The target is a bacterial DUF86 domain-containing protein: MPSRDWQLRVQDILQAAQDIEDFTADMTFEEFENNKMVVQSVFYNFVIIGEASNNIPDEIKMRDASIPWRIMGDMRNVMAHEYFQVSLRVVWQTVHRSLPPVITKLQDLIA

The starting binder is a nanobody, numbered sequentially along its chain: QVQLVESGGGLVQPGGSLRLSCAASGFTFDDYYMNWVRQPPGKGLEWVSAITVFLGITYYADSVEGRFTIIRDNDKKMVYLQMTSLKTEDTAVYYCARVPESYDPPSGNWGDPEGQGTQVTVSS

Predicted starting complex, target first:
């Protein structure tokens, strides 16, 4: 049975995404890639997003299949165990190009 | 119009290396995860590798894991396949293919080839 727990997990994703945006605000890619503290904070927040995504029931995920739920969930393991294979350029592009549309879809899901 | 143009194939000896390229145009590259698929001589298509837009997460067929590396460059709209430790069974025509980001990789729906492919021949 879906409970209010899934809404809390979506809110966890939204907060982690907001933190990523706040941490990368007003910087260039060059500043980002040379700031280890910001890079690690962004990576940690992608782990949160992945873990929270994995705890959302399939029936809720089916309400909006255009959200890349499986890919978001897989981020947890990639960021925790395979971070050395992830290009910082790709992370930057994800933050600025791919993440905002997902945030909008998630906000609509809990509205 | 959608175009996927593969290049970089050739003849190599077992244990050798090659880097394949795929140039994409005519669609919103950031909406699609990208695949490499291959067609061995006299056989149907088989999936090789995928890479997502979101964080560039990579997936590999068991037969190539540890030997092949898929890479994408969203600014240049390019996909690459770095192949090492090549085996004779890697001989095939290699194609890139696109799938909407919302589909589960590697789900068995890895898209249809749209380009001419690039021939890789691994032979002594």
């Amino acid at each position: 049975m879906p409970s209010r727990d899934w809404q809390l997990r979506v809110q966890d994703i939204l907060q982690a995404a907001q933190d990523i945006e706040d941490f990368t605000a007003d910087m260039t890619f060059e500043e980002f890639e040379n700031n280890k503290m910001v890079v690690q904070s962004v990576f940690y927040n992608f782990v949160i997003i992945g873990e929270a995504s994995n705890n959302i029931p399939d029936e809720i995920k089916m309400r909006d299949a255009s959200i890349p739920w499986r890919i978001m969930g897989d981020m947890r393991n990639v960021m925790a165990h395979e971070y050395f294979q992830v290009s910082l350029r790709v992370v930057w592009q994800t933050v600025h190009r791919s993440l905002p549309p997902v945030i909008t879809k998630l906000q609509d899901l809990i509205a | 119009q959608v175009q996927l143009v593969e290049s970089g194939g050739g003849l190599v000896q077992p244990g050798g290396s090659l880097r394949l390229s795929c140039a994409a145009s005519g669609f919103t590259f950031d909406d699609y995860y990208m695949n490499w698929v291959r067609q061995p001589p006299g056989k149907g298509l088989e999936w090789v590798s995928a890479i997502t837009v979101f964080l560039g997460i990579t997936y590999y067929a068991d037969s190539v894991e540890g030997r092949f590396t898929i890479i994408r460059d969203n600014d240049k709209k390019m996909v690459y396949l770095q192949m090492t430790s090549l085996k004779t069974e890697d001989t095939a025509v290699y194609y890139c293919a696109r799938v909407p980001e919302s589909y589960d990789p590697p789900s068995g729906n890895w898209g249809d080839p749209e380009g001419q492919g690039t021939q890789v021949t691994v032979s002594s």

Nothing here is measured: the structures and binding outcomes all come from computational prediction.

Problem: Binder Y59, at the edge of CDR2, lies against target D74 and hydrogen bonds to it. Is predicted binding lower or higher after Y59W?

Solution: Lower, so the starting design remains the current lead. The candidate cannot be placed reliably on the target. Tryptophan is still aromatic, but it is bulkier and lacks the hydroxyl that probably suits D74.

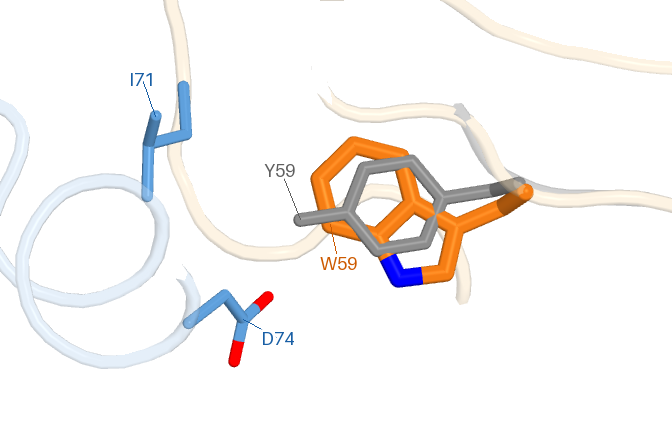
Y59W is overlaid on the earlier pose near target I71 and D74, with the old side chain gray, the new one orange and target residues blue. Dashes in these pictures mark polar contacts in a single prediction; only those that persist from model to model count as bonds in the text.

Problem: Could Y59L, which replaces the same partner of target D74, weaken the interaction?

Solution: Yes, it is predicted to. Again, no dependable pose emerges. Leucine's side chain cannot hydrogen bond, which suggests that hydrophobicity alone is not enough here.

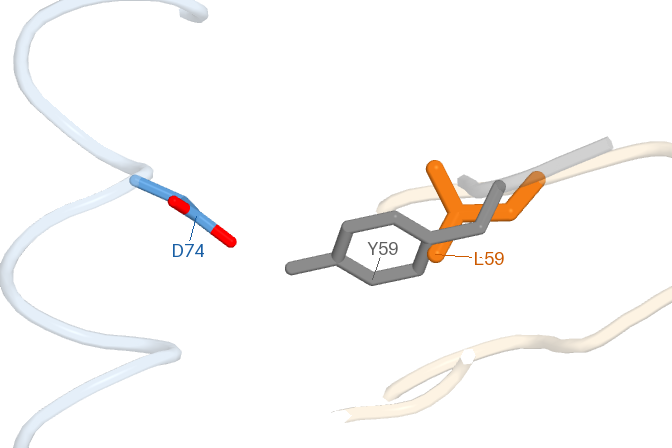
Y59L is shown beside target D74.

Problem: In CDR3, binder E101 rests against target I71. Would E101V leave the nanobody binding any differently?

Solution: Yes, more weakly in the prediction, and its placement is uncertain. Valine might seem a natural partner for isoleucine, but this position may need its acidic group.

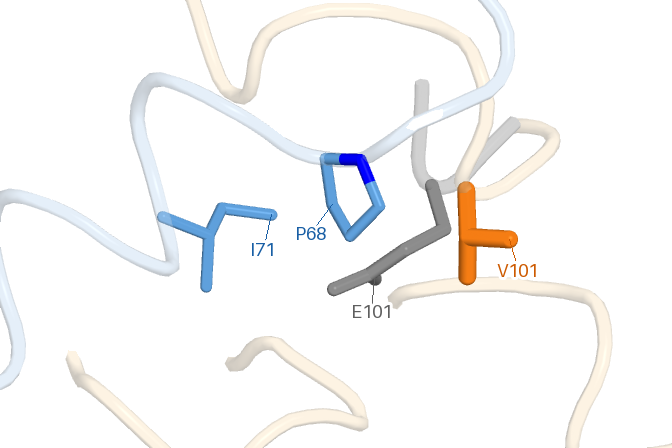
E101V is shown with target P68 and I71.

Problem: Binder V53, in CDR2, only grazes target V90, T94 and S98. May I ask whether V53K is bad news for binding?

Solution: Yes, very bad news for predicted binding. There is no trustworthy pose to inspect, but a long, charged lysine is probably hard to accommodate so close to the target helix.

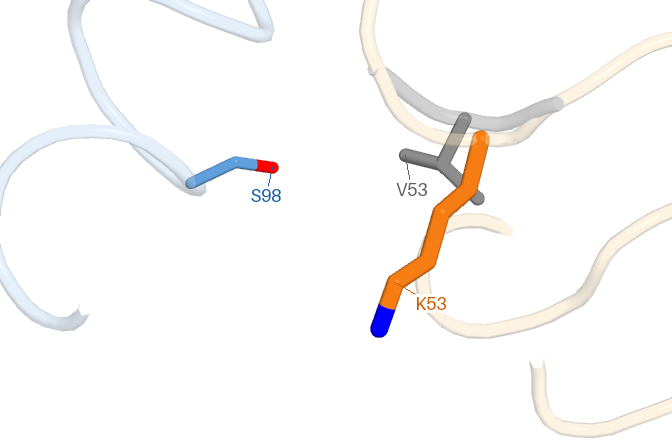
V53K appears next to target S98.

Problem: Its CDR2 neighbor F54 nestles among target F46, M75, T94, S98 and L99. What is F54Q likely to do to binding?

Solution: It is expected to diminish it greatly. The candidate finds no convincing position on the target, plausibly because a polar amide is a poor match for this largely hydrophobic pocket.

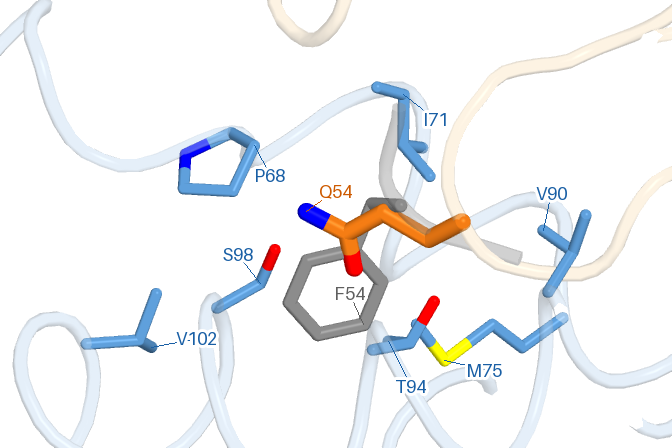
F54Q is shown among target P68, I71, M75, V90, T94, S98 and V102.

Problem: Binder I57, also in CDR2, lies across target D74, M75 and V78. Is I57L a gain-of-affinity change?

Solution: No, predicted affinity is essentially unchanged, and I57 stays. Leucine keeps the contacts with D74 and V78, though not M75. An aliphatic side chain of the same size seems to serve about equally well.

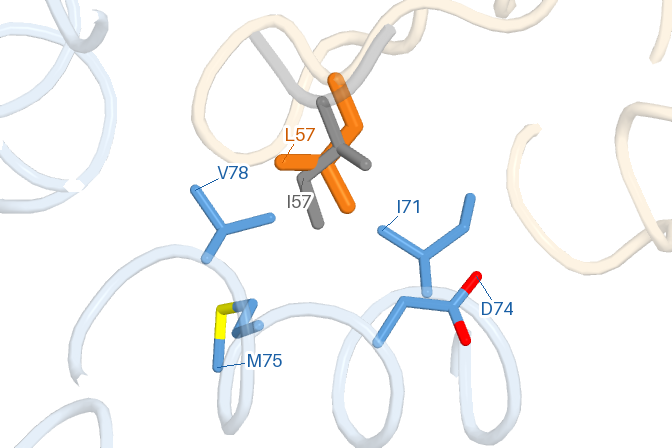
I57L is shown with target I71, D74, M75 and V78.

Problem: Binder P106, in CDR3, makes no consistent contact with the target. Is predicted binding lower or higher after P106L?

Solution: Higher, and this candidate becomes the current lead. L106 just brushes target R70, while binder E101 gains a contact with target P68. Removing proline's backbone constraint may let the loop settle more favorably.

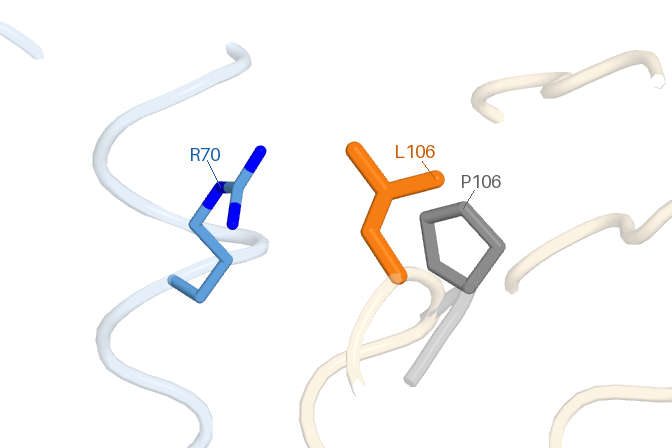
P106L appears beside target R70.

Problem: In the current lead, binder I57 touches target I71, D74, M75 and V78. Could I57N weaken the interaction?

Solution: Yes, the prediction is that it weakens it severely, leaving no reliable pose. Asparagine is close in size to the tolerated leucine, so its polarity is the likely difficulty on this mostly nonpolar stretch of helix.

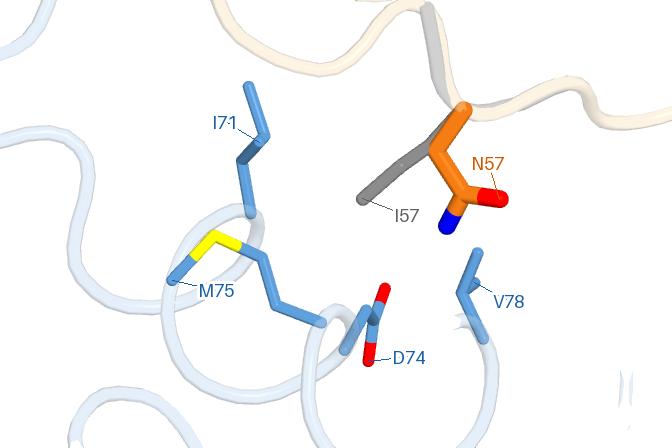
I57N is overlaid on the earlier pose by target I71, D74, M75 and V78.

Problem: Binder Y59 still hydrogen bonds to target D74. Would a candidate with Y59R bind any differently from the current lead?

Solution: Yes, it is predicted to bind far more weakly. Arginine could in principle form a salt bridge with D74, but no credible arrangement appears. The site seems to favor tyrosine's particular pairing of ring and hydroxyl over a complementary charge.

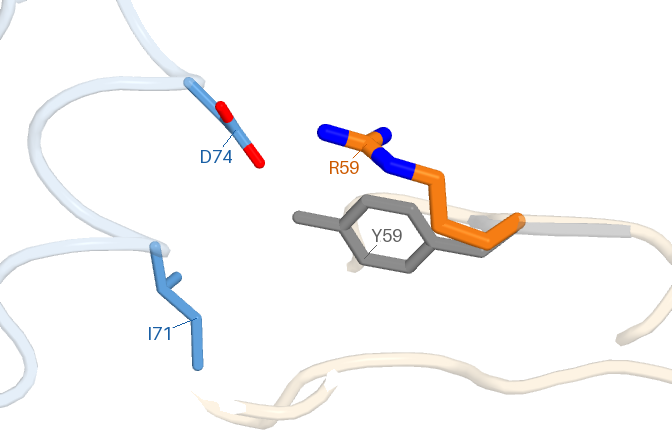
Y59R is overlaid on the earlier pose near target I71 and D74.

Problem: Binder T58 sits between I57 and Y59 but has no lasting target contact of its own. Is T58N bad news for binding?

Solution: Yes, computed binding falls. N58 does not engage the target either, and binder E101 loses its contact with target P68. The effect is presumably indirect, perhaps because a beta-branched threonine better supports the local strand.

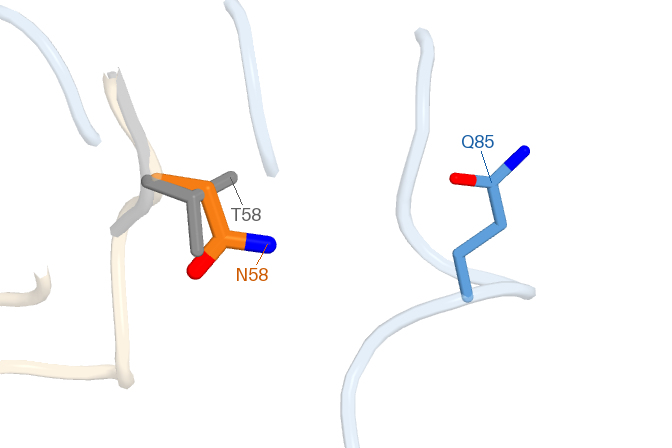
T58N is shown with target Q85.

Problem: Binder S102, in CDR3, rests on S66 in a target loop. What is S102R likely to do to binding?

Solution: Diminish it, according to the prediction. R102 still touches S66, so the contacts do not explain the loss. A small side chain may simply fit this loop better.

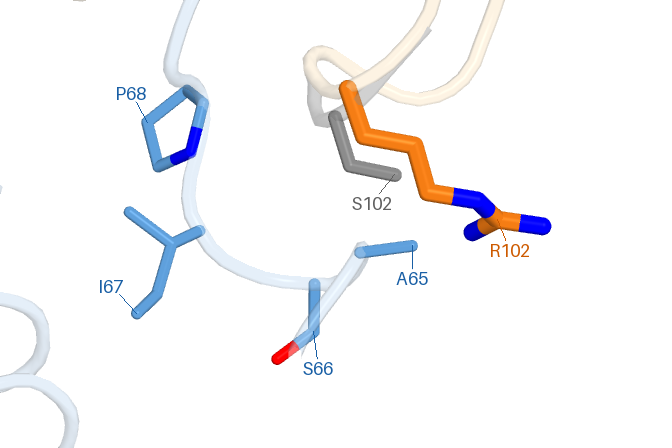
S102R appears alongside target A65, S66, I67 and P68.

Problem: Take the same serine against target S66. Is S102I a gain-of-affinity change?

Solution: No, it sharply reduces predicted affinity. I102 leaves S66 and only skims target R70. Binder F54 gains target I71, and binder D73 and the N74 backbone gain hydrogen bonds to target Q93. However, binder L55 loses target M79 and T94, and binder I57 loses target D74. The larger residue appears to shift the whole binder at the expense of CDR2 packing.

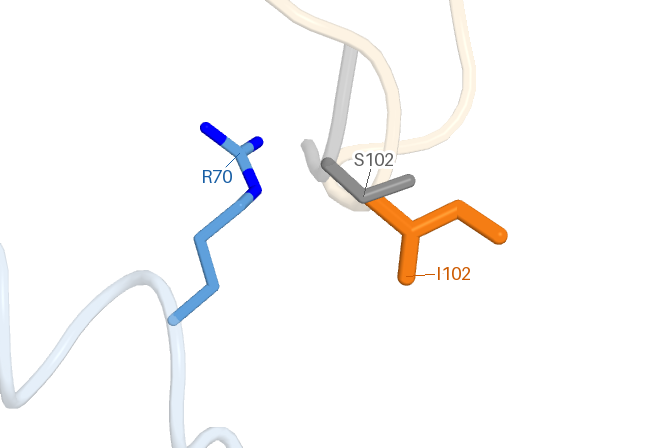
S102I is shown near target R70, with the old binder overlaid on the new pose.

Problem: Return to binder F54, surrounded by target F46, M75, T94, S98 and L99. Is predicted binding lower or higher after F54M?

Solution: Higher, so the current lead now carries F54M + P106L. Methionine retains M75, T94 and S98 while giving up F46 and L99, so added contact is not the explanation. A flexible hydrophobic chain may fit with less strain than a rigid ring.

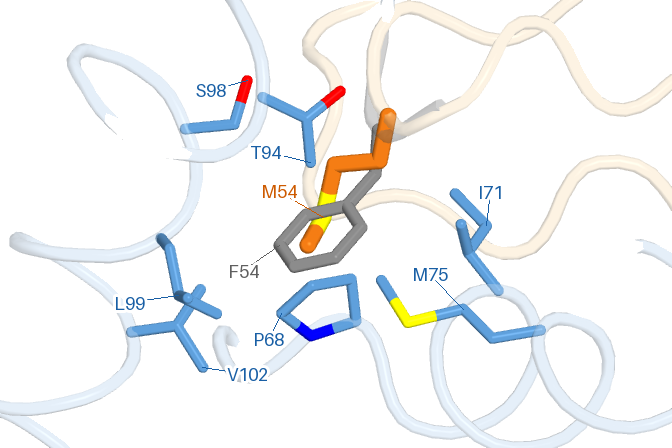
F54M is shown among target P68, I71, M75, T94, S98, L99 and V102.

Problem: Binder Y33, in CDR1, has no persistent partner on the target. Could Y33I weaken the interaction?

Solution: Unlikely; it is predicted to strengthen it, and the change joins the current lead. I33 meets target I71, suggesting that a compact aliphatic group fits beside this hydrophobic residue better than tyrosine does.

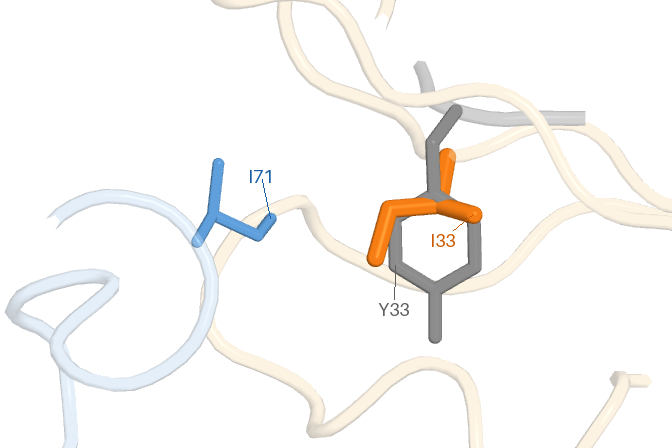
Y33I appears next to target I71.

Problem: Binder I57 now covers target D74, M75 and V78. Would I57F make any difference to binding?

Solution: Yes, modelled binding is weaker. Phenylalanine keeps those partners and also reaches target I71, so no lost contact accounts for the result. The ring may be too bulky for a spot that accepts isoleucine or leucine.

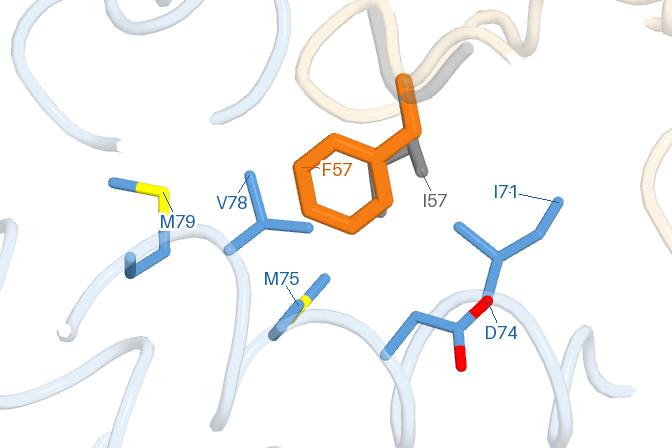
I57F is shown with target I71, D74, M75, V78 and M79.

Problem: Binder E101 lies against target P68 and I71. May I ask whether E101T is bad news for binding?

Solution: Yes, predicted binding drops steeply. T101 keeps I71 and makes a backbone hydrogen bond with target R70, but leaves P68. Target I71 also gains binder M54 and loses binder I33. As with valine, the likely cost is trading an acid for a neutral, beta-branched residue.

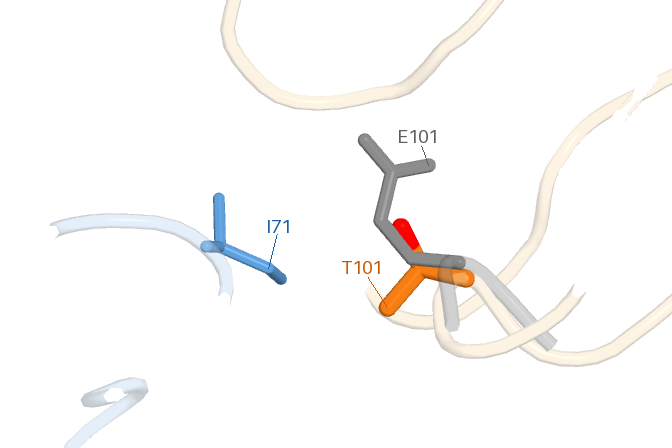
E101T is shown by target I71, with the old binder overlaid on the new pose.

Problem: Binder D104, in CDR3, sits against target R70 and forms a salt bridge with it. What is D104Q likely to do to binding?

Solution: It is expected to diminish it. Q104 makes only glancing contact with target A65, I67, W69 and R70. Binder I33 also parts from target I71, and binder D75 loses its salt bridge to target R97. Removing the negative charge opposite R70 probably loosens the loop's hold.

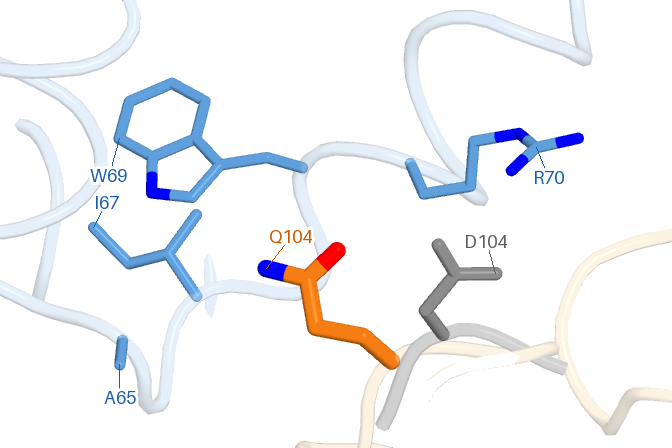
D104Q appears with target A65, I67, W69 and R70.

Problem: Binder L55, in CDR2, tucks among target F46, M75, M79, V91 and T94, with a backbone hydrogen bond to T94. Is L55W a gain-of-affinity change?

Solution: No, it reduces predicted affinity. W55 keeps the hydrogen bond and adds target F43, V78 and V86, but loses V91. Target I71 exchanges binder I33 and E101 for M54, target R97 switches its salt bridge from binder D75 to D31, and binder L106 settles on target R70. The large ring reaches further but may crowd the pocket.

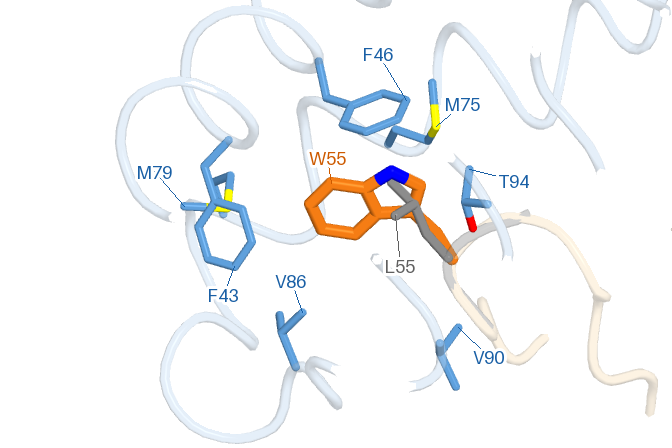
L55W is shown among target F43, F46, M75, M79, V86, V90 and T94.

Problem: Consider binder E101 again, in contact with target P68 and I71. Is predicted binding lower or higher after E101D?

Solution: Higher, and the change is kept. D101 only lightly touches those residues. Binder M54 replaces I33 against target I71, binder L106 rests on target R70, and binder D31 takes over from D75 in the salt bridge to target R97. These shifts also accompany L55W, so they cannot alone explain the gain. Aspartate may help by preserving the charge on a shorter side chain.

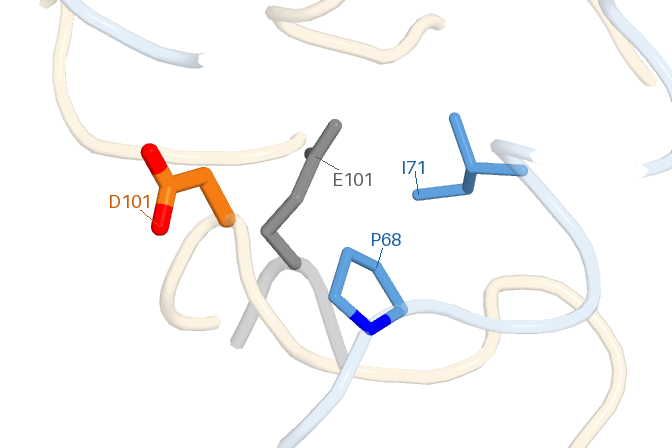
E101D is shown with target P68 and I71.

The best candidate overall carries Y33I + F54M + E101D + P106L. It has a confidently modelled interface and is predicted to bind far better than the start.

Its sequence is: QVQLVESGGGLVQPGGSLRLSCAASGFTFDDYIMNWVRQPPGKGLEWVSAITVMLGITYYADSVEGRFTIIRDNDKKMVYLQMTSLKTEDTAVYYCARVPDSYDPLSGNWGDPEGQGTQVTVSS

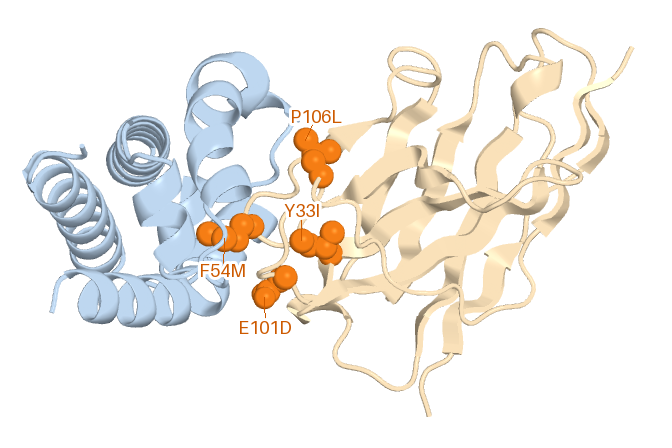
The whole final complex is shown with the target pale blue, the binder pale orange and the side chains that differ from the start as orange spheres.

So what does this target want from a binder? The predictions favor medium-sized hydrophobic side chains in CDR2, set against the target's helical surface around F46, M75, V78, M79 and T94. That means methionine at binder position 54, leucine at 55 with its backbone hydrogen bond to target T94, and isoleucine or leucine at 57. Beside them, tyrosine at 59 is the preferred partner for target D74.

In CDR3, they favor aspartate at 101, a small serine at 102, and aspartate at 104 and leucine at 106, both against target R70. Binder T52, M54 and P105 cover target I71. Isoleucine is also favored at binder position 33, although its contact with I71 does not persist in the final complex. Binder D30 and N74 hydrogen bond to target Q93 and binder D31 pairs with target R97, though no candidate tests these positions directly.

The predictions argue against polar amides at binder positions 54 and 57, bulky rings at 55 and 57, lysine at 53, asparagine at 58, larger residues at 102, and removing the acid at 101 or 104. Across these candidates, matching size and chemistry appears to matter more than touching more of the target.